# Tuning an antibody Fv against Glutaredoxin 3

An arginine projects from a helix of Glutaredoxin 3, a small redox protein, and meets acidic and aromatic side chains of the antibody Fv studied here. Every structure and binding effect below comes from computation, not measurement.

Target sequence: MANVEIYTKETCPYCHRAKALLSSKGVSFQELPIDGNAAKREEMIKRSGRTTVPQIFIDAQHIGGCDDLYALDARGGLDPLLK

Starting Fv: VH: QVQLQQSGAELARPGASVKLSCKASGYTSRTDFANWVKQRTGQGLEWIGEILPYIDTTYYNEKFKGKATLTADKSSSTAYMQLSSLTSEDSAVYFCTREDINTGDGSDAKEYWGQGTLVTVSA VL: QAVVTQESALTTSPGETVTLTCRSSTGAITDDNDVNWVQEKPDHLFTGLIGGNNNRVPGVPARFSGSLIGDKAALTITGAQTEDEAIYFCALYIGGRYVFGGGTKLTVL

Here is the predicted structure of the unmutated complex.
Amino acid sequence: MANVEIYTKETCPYCHRAKALLSSKGVSFQELPIDGNAAKREEMIKRSGRTTVPQIFIDAQHIGGCDDLYALDARGGLDPLLK
Amino acid sequence: QVQLQQSGAELARPGASVKLSCKASGYTSRTDFANWVKQRTGQGLEWIGEILPYIDTTYYNEKFKGKATLTADKSSSTAYMQLSSLTSEDSAVYFCTREDINTGDGSDAKEYWGQGTLVTVSA
Amino acid sequence: QAVVTQESALTTSPGETVTLTCRSSTGAITDDNDVNWVQEKPDHLFTGLIGGNNNRVPGVPARFSGSLIGDKAALTITGAQTEDEAIYFCALYIGGRYVFGGGTKLTVL
Repeated sequence: MANVEIYTKETCPYCHRAKALLSSKGVSFQELPIDGNAAKREEMIKRSGRTTVPQIFIDAQHIGGCDDLYALDARGGLDPLLK
Repeated sequence: QVQLQQSGAELARPGASVKLSCKASGYTSRTDFANWVKQRTGQGLEWIGEILPYIDTTYYNEKFKGKATLTADKSSSTAYMQLSSLTSEDSAVYFCTREDINTGDGSDAKEYWGQGTLVTVSA
Repeated sequence: QAVVTQESALTTSPGETVTLTCRSSTGAITDDNDVNWVQEKPDHLFTGLIGGNNNRVPGVPARFSGSLIGDKAALTITGAQTEDEAIYFCALYIGGRYVFGGGTKLTVL
């Protein structure tokens, strides 16, 4: 089972859309909320090099954000990473 | 350049159903998210719901659960909204909106609006 | 039951700077929020102005900008023009749904 992590905010519509795609694959994922959590926000920035949510990691590999996840799936690359 | 073309005005009786459509053209985004919004005369805007056509998943404003049903046809880039059990309170202009997202965080999202579809429910 | 509140009406003059505000009943609007601004002109002509993280939609004049002022989101028109007379709505994503403000009618005299 792949280890899936997603950094999120409650106020982010792209976060729920990314989670929706992951859920459609039938996988569990660890949600890492950054709302009101400066340490978690800094962790996301350090790991991803980006300041925005969502940021998705699969087995510690940085996938990117919502559109990166959808694009990866559209070209057939997401399912192999999730097994 | 994305264009949204909505279906024409509807005149319906109480208790009937209508199905509105919203066709996107010029759109090449892999993330084609569609939203529907209601505007009654002299009132503000109400969000009805969202459909994610790629994974055929819908989200509704609780107020519109049972009233609105969102579907989509990915092959034609067309989103649909059915309004059921119509009453005079459903008389409004209904808009579809769609986003063209080129990054994973929505930082350059472009929200496009259809021209609106007038629904009139008359006794 | 989030409520988004805007000024009901504002009046300005050509060339002046005007700021419209948007307040959430659920708390302060911060840079963690995703605030959208849209313009409505006569006959239900809606145009997105600010999308995503306060980014100006392509084709929208540079005089429009989004910001945060205190606990509120703001749309500023720097050097208002007569064609900017319109109704302006903000929208927030709160509690899993989009919530629109009541709209501000801007008059440019």

Numbering runs sequentially along each chain, not by an antibody scheme. The arginine is target R17, which forms salt bridges with heavy-chain E50 and E99. The light chain covers the target from K9 to H16, while heavy-chain CDR-H2 reaches target L21, Y70 and D73. Each variant is made from the running best, initially the starting Fv, and compared with it.

## Heavy-chain D105→N

Q: What happens when heavy-chain D105→N removes a charge from CDR-H3?

A: Predicted binding is essentially unchanged. Aspartate rests against target T52 and hydrogen-bonds to it, whereas asparagine only grazes target T52 and D67. Light-chain N33 also loses contact with target T11. These contacts seem dispensable, and the substitution is not kept.

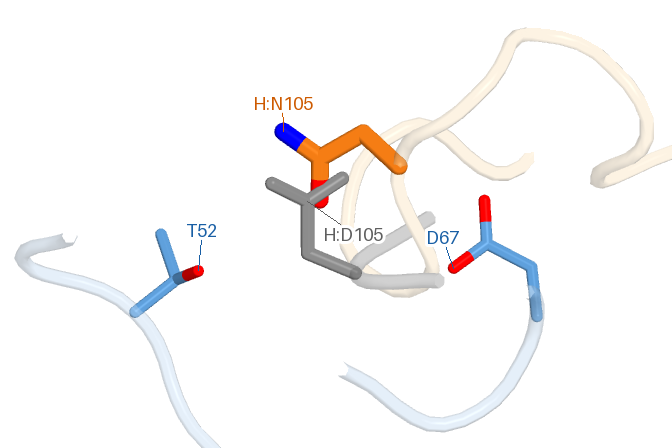
Heavy-chain D105→N near target T52 and D67, with the old binder overlaid on the new pose, the old side chain gray, the new orange and target residues blue. Here and below, any dashes link polar atoms that lie close in one sampled model; a bond that most other predictions lack is treated as absent in the text.

## Heavy-chain E50→P and light-chain Y93→Q

Q: How do heavy-chain E50→P in CDR-H2 and light-chain Y93→Q in CDR-L3 fare together?

A: The variant greatly underperforms in silico and is dropped. Proline cannot reproduce the salt bridge to target R17, and glutamine lacks the ring that covers target T11, C12, P13 and H16. Either loss could matter, but the variant cannot be placed reliably on the target, so its contacts are unknown.

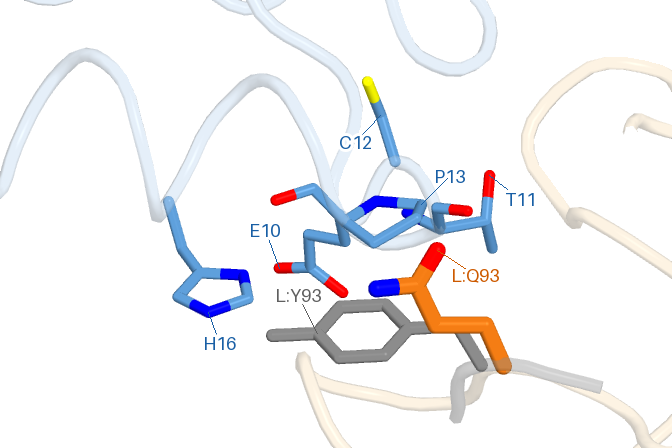
Light-chain Y93→Q, overlaid on the earlier design's pose, near target T11, C12, P13 and H16.

## Heavy-chain T103→S

Q: Does removing a methyl group from CDR-H3 with heavy-chain T103→S matter?

A: It is computed to be about neutral and is not kept. Both side chains merely brush target D67, so there is probably little to lose.

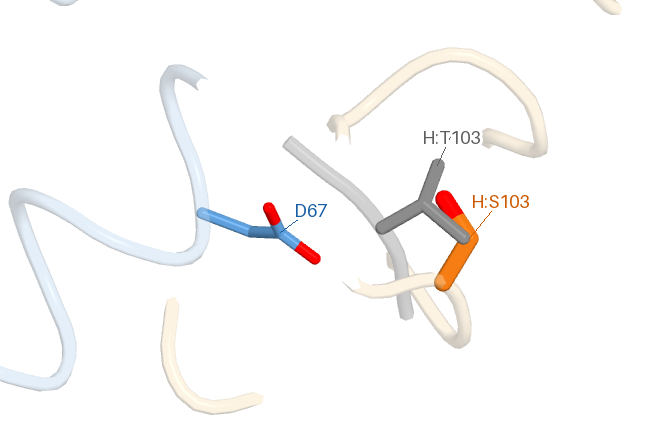
Heavy-chain T103→S beside target D67.

## Heavy-chain I101→Y

Q: What does heavy-chain I101→Y do by placing a ring in CDR-H3?

A: Predicted binding stays about the same. Tyrosine lies against target Y14 and D67 as isoleucine does, and its extra bulk finds no new partner. Isoleucine stays.

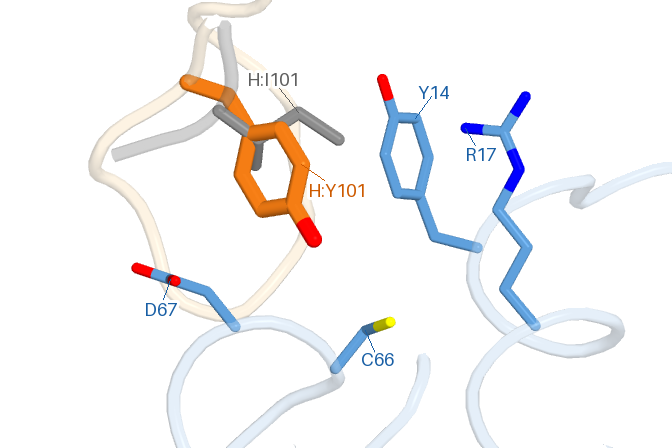
Heavy-chain I101→Y with target Y14, R17, C66 and D67.

## Heavy-chain N102→K and light-chain Y93→H

Q: What follows from pairing heavy-chain N102→K in CDR-H3 with light-chain Y93→H?

A: Predicted binding is reduced, and neither is kept. Lysine only skims target D67, where asparagine has no stable contact. Of the tyrosine's partners, the smaller histidine retains just target P13, and light-chain Y98 loses its hydrogen bond to target R17. The CDR-L3 losses are a plausible cause, though the lysine's share cannot be separated.

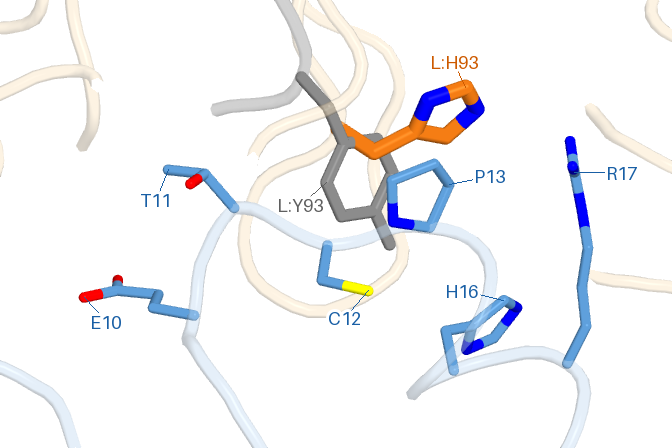
Light-chain Y93→H near target T11, P13, H16 and R17.

## Light-chain Y93→N

Q: How does light-chain Y93→N, a small amide in place of the ring, fare alone?

A: It roughly ties the running best by the score and is not kept. Asparagine holds only target P13, but its neighbors rearrange. Light-chain D34 takes over the salt bridge to target K9 from light-chain D32, and light-chain G95 gains a backbone hydrogen bond with target E10. Light-chain N33 and D34 leave target T11 and P13, respectively. The new polar contacts may offset the lost packing.

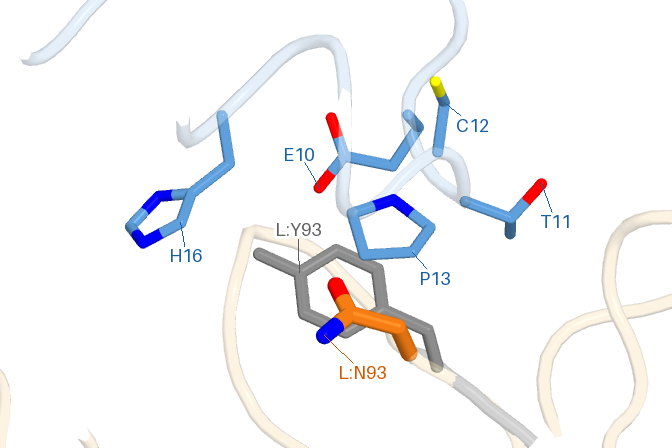
Light-chain Y93→N with target E10, T11, C12, P13 and H16.

## Heavy-chain G104→Y and light-chain Y93→T

Q: What if heavy-chain G104→Y adds a ring to CDR-H3 while light-chain Y93→T removes one from CDR-L3?

A: The pair is computed to be unfavorable and is discarded. Glycine's backbone hydrogen bond with target C66 gives way to a glancing contact with target D67. Threonine reaches only target T11, and light-chain Y98 again loses its bond to target R17. Either substitution could be responsible.

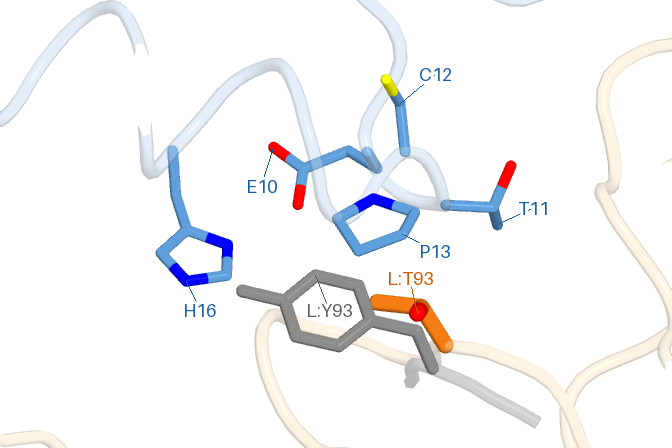
Light-chain Y93→T near target T11, C12, P13 and H16.

## Heavy-chain N102→D

Q: Does adding a negative charge to CDR-H3 with heavy-chain N102→D make a difference?

A: Predicted binding is about unchanged, so asparagine stays. Aspartate just grazes target D67, while heavy-chain I101 stops packing against that residue. Neither asparagine nor aspartate engages the target firmly, which may explain the tolerance.

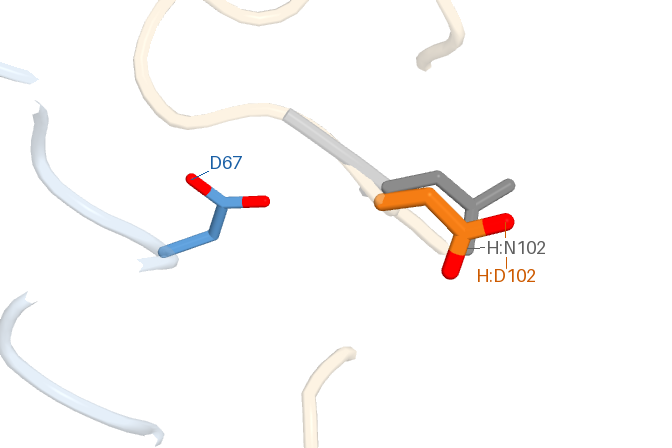
Heavy-chain N102→D beside target D67.

## Heavy-chain F33→S

Q: What comes of shrinking a CDR-H1 aromatic with heavy-chain F33→S?

A: The variant performs about equally in silico and is not adopted. Phenylalanine touches target R17 and Y70, and serine keeps only R17. Heavy-chain Y54 also leaves target L21, and light-chain N33 leaves target T11. The contacts do not explain why these losses cost so little.

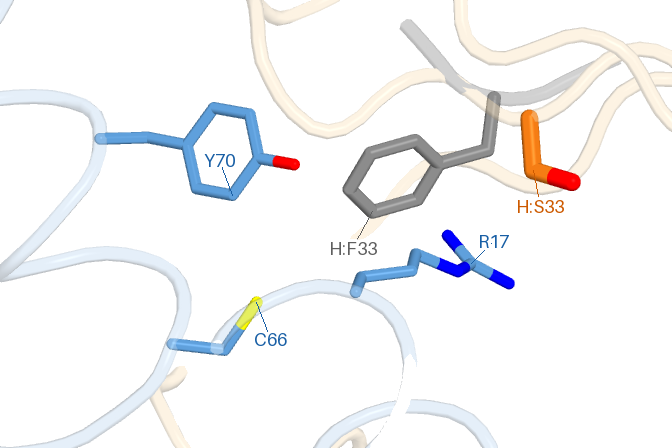
Heavy-chain F33→S with target R17, C66 and Y70.

## Heavy-chain Y54→I and E99→L

Q: How do the aliphatic substitutions heavy-chain Y54→I in CDR-H2 and E99→L in CDR-H3 fare?

A: The variant is far inferior by the score and is dropped. Tyrosine lies against target L21, Y70 and D73 and hydrogen-bonds to D73 and the A74 backbone, whereas isoleucine makes no lasting contact. Leucine can supply neither glutamate's salt bridge to target R17 nor its hydrogen bond to target Y14, and it scarcely reaches them. Polar chemistry probably matters at one or both positions.

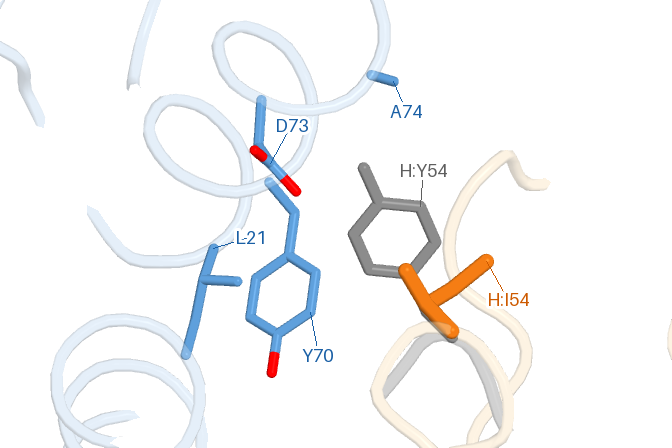
Heavy-chain Y54→I with target L21, Y70, D73 and A74.

## Heavy-chain F33→M and G106→R

Q: What results from combining heavy-chain F33→M in CDR-H1 with G106→R in CDR-H3?

A: Predicted binding hardly moves, and neither is kept. Methionine retains target R17 but not Y70. Where glycine only brushes target Y14, arginine hydrogen-bonds to target T52 and the V53 backbone. Elsewhere, the heavy chain gains contacts with target Y70, A71 and A74 and loses some with Y14 and L21, so gains and losses may cancel.

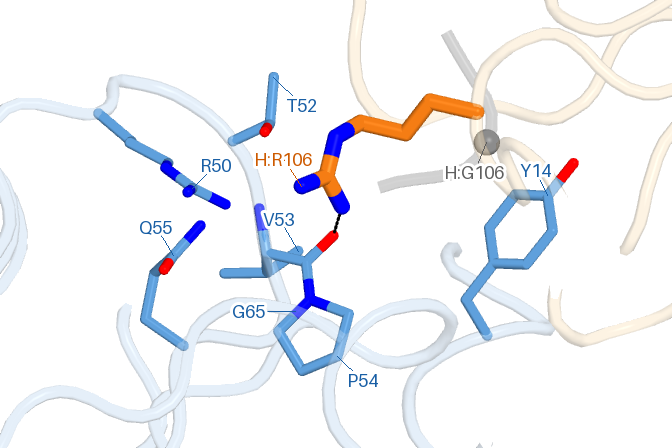
Heavy-chain G106→R near target Y14, T52 and V53.

## Heavy-chain L52→V and light-chain Y93→W

Q: What happens when heavy-chain L52→V shortens a CDR-H2 side chain and light-chain Y93→W enlarges the CDR-L3 ring?

A: The variant outperforms the running best in silico, and both substitutions are carried forward. Valine touches target Y70 instead of leucine's partner, target R17. Tryptophan covers target T11, C12, P13 and H16 without tyrosine's hydrogen bond to H16, while heavy-chain Y59 gains one to that histidine's backbone. The broader ring may fit this patch more fully, but neither substitution can be credited alone.

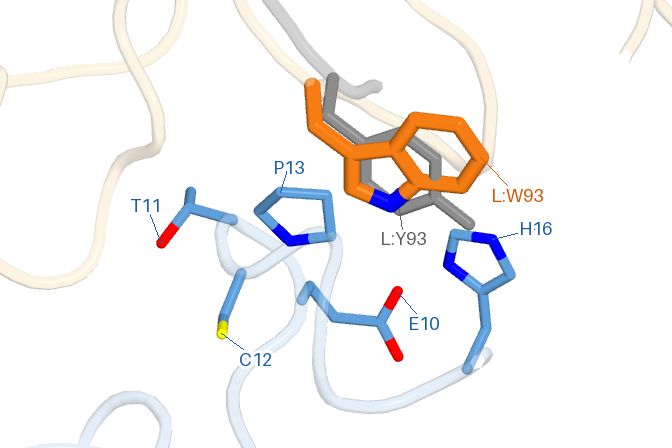
Light-chain Y93→W near target T11, C12, P13 and H16.

## Light-chain Y98→I

Q: How does light-chain Y98→I in CDR-L3 affect the new running best?

A: It reduces predicted binding, so tyrosine stays. The ring rests on target P13, and tyrosine also hydrogen-bonds to target R17. Isoleucine keeps neither contact, probably because it lacks both the reach and the hydroxyl.

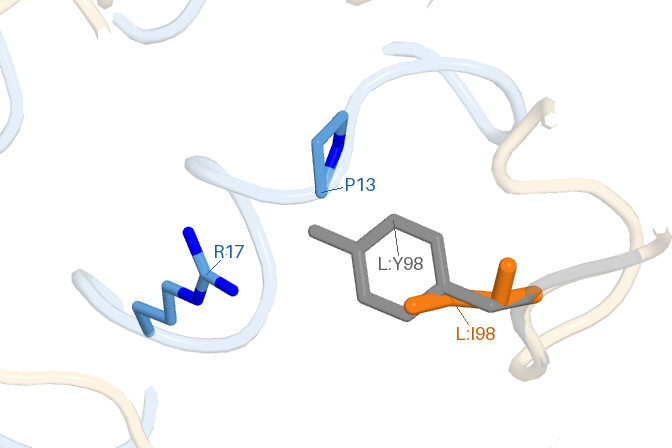
Light-chain Y98→I with target P13 and R17.

## Heavy-chain I101→A

Q: What is the effect of trimming a CDR-H3 side chain with heavy-chain I101→A?

A: It is computed to be roughly neutral and is not kept. Packing against target Y14, C66 and D67 dwindles to a faint touch on D67. Since tyrosine is also tolerated here, this side chain seems to contribute little.

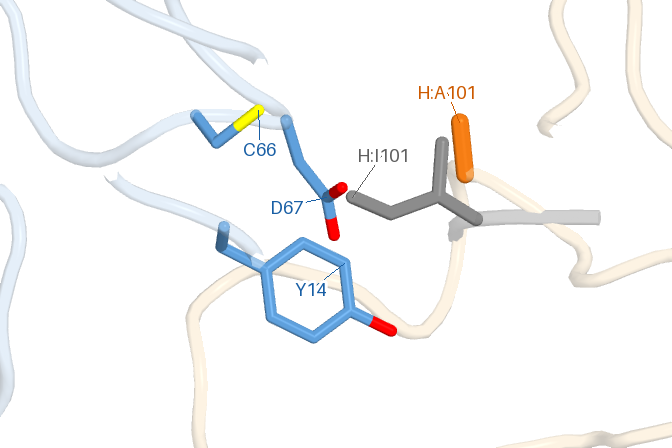
Heavy-chain I101→A with target Y14, C66 and D67.

## Heavy-chain V52→I

Q: What does one extra carbon in CDR-H2, from heavy-chain V52→I, do?

A: Predicted binding is improved, and the variant becomes the running best. Isoleucine keeps valine's contact with target Y70 and also reaches target R17. Bridging them apparently outweighs the loss of a hydrogen bond from the heavy-chain T103 backbone to target D67.

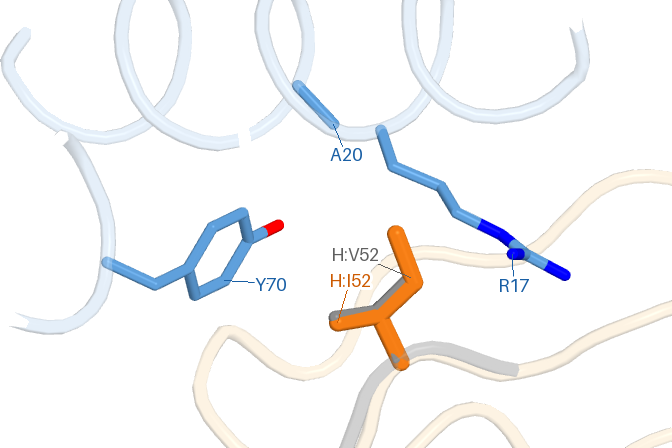
Heavy-chain V52→I with target R17, A20 and Y70.

## The resulting design

The overall best carries heavy-chain L52→I, reached through valine, and light-chain Y93→W. It is far superior to the start by the score, and its interface is modelled with confidence.

Final Fv: VH: QVQLQQSGAELARPGASVKLSCKASGYTSRTDFANWVKQRTGQGLEWIGEIIPYIDTTYYNEKFKGKATLTADKSSSTAYMQLSSLTSEDSAVYFCTREDINTGDGSDAKEYWGQGTLVTVSA VL: QAVVTQESALTTSPGETVTLTCRSSTGAITDDNDVNWVQEKPDHLFTGLIGGNNNRVPGVPARFSGSLIGDKAALTITGAQTEDEAIYFCALWIGGRYVFGGGTKLTVL

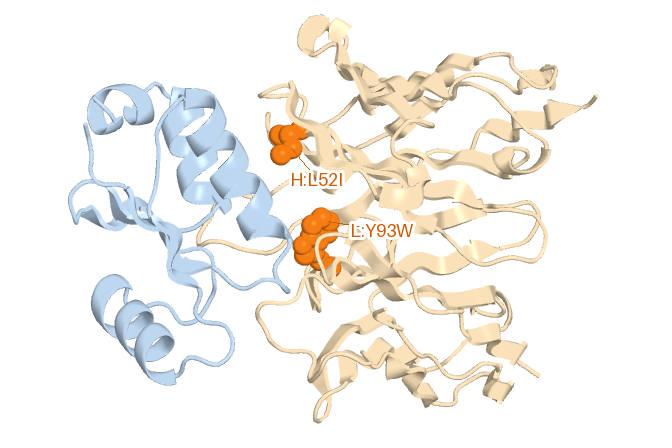
The final complex, with the target pale blue, the binder pale orange and the side chains that differ from the start as orange spheres.

## What this target wants

The predictions favor surrounding target R17 with acids at heavy-chain 50 and 99 and a hydrogen-bonding tyrosine at light-chain 98. They also favor isoleucine at heavy-chain 52, spanning target R17 and Y70, tryptophan at light-chain 93, over target T11, C12, P13 and H16, and tyrosine at heavy-chain 54, facing target D73. Single substitutions support light-chain Y98 over isoleucine and heavy-chain I52 over valine; the other preferences are inferred from paired changes.

Heavy-chain 33, 101, 102, 103 and 105 accept the single substitutions tried without predicted gain. The changes to avoid are those that strip target R17 of a polar partner, a feature of every variant that underperforms in silico.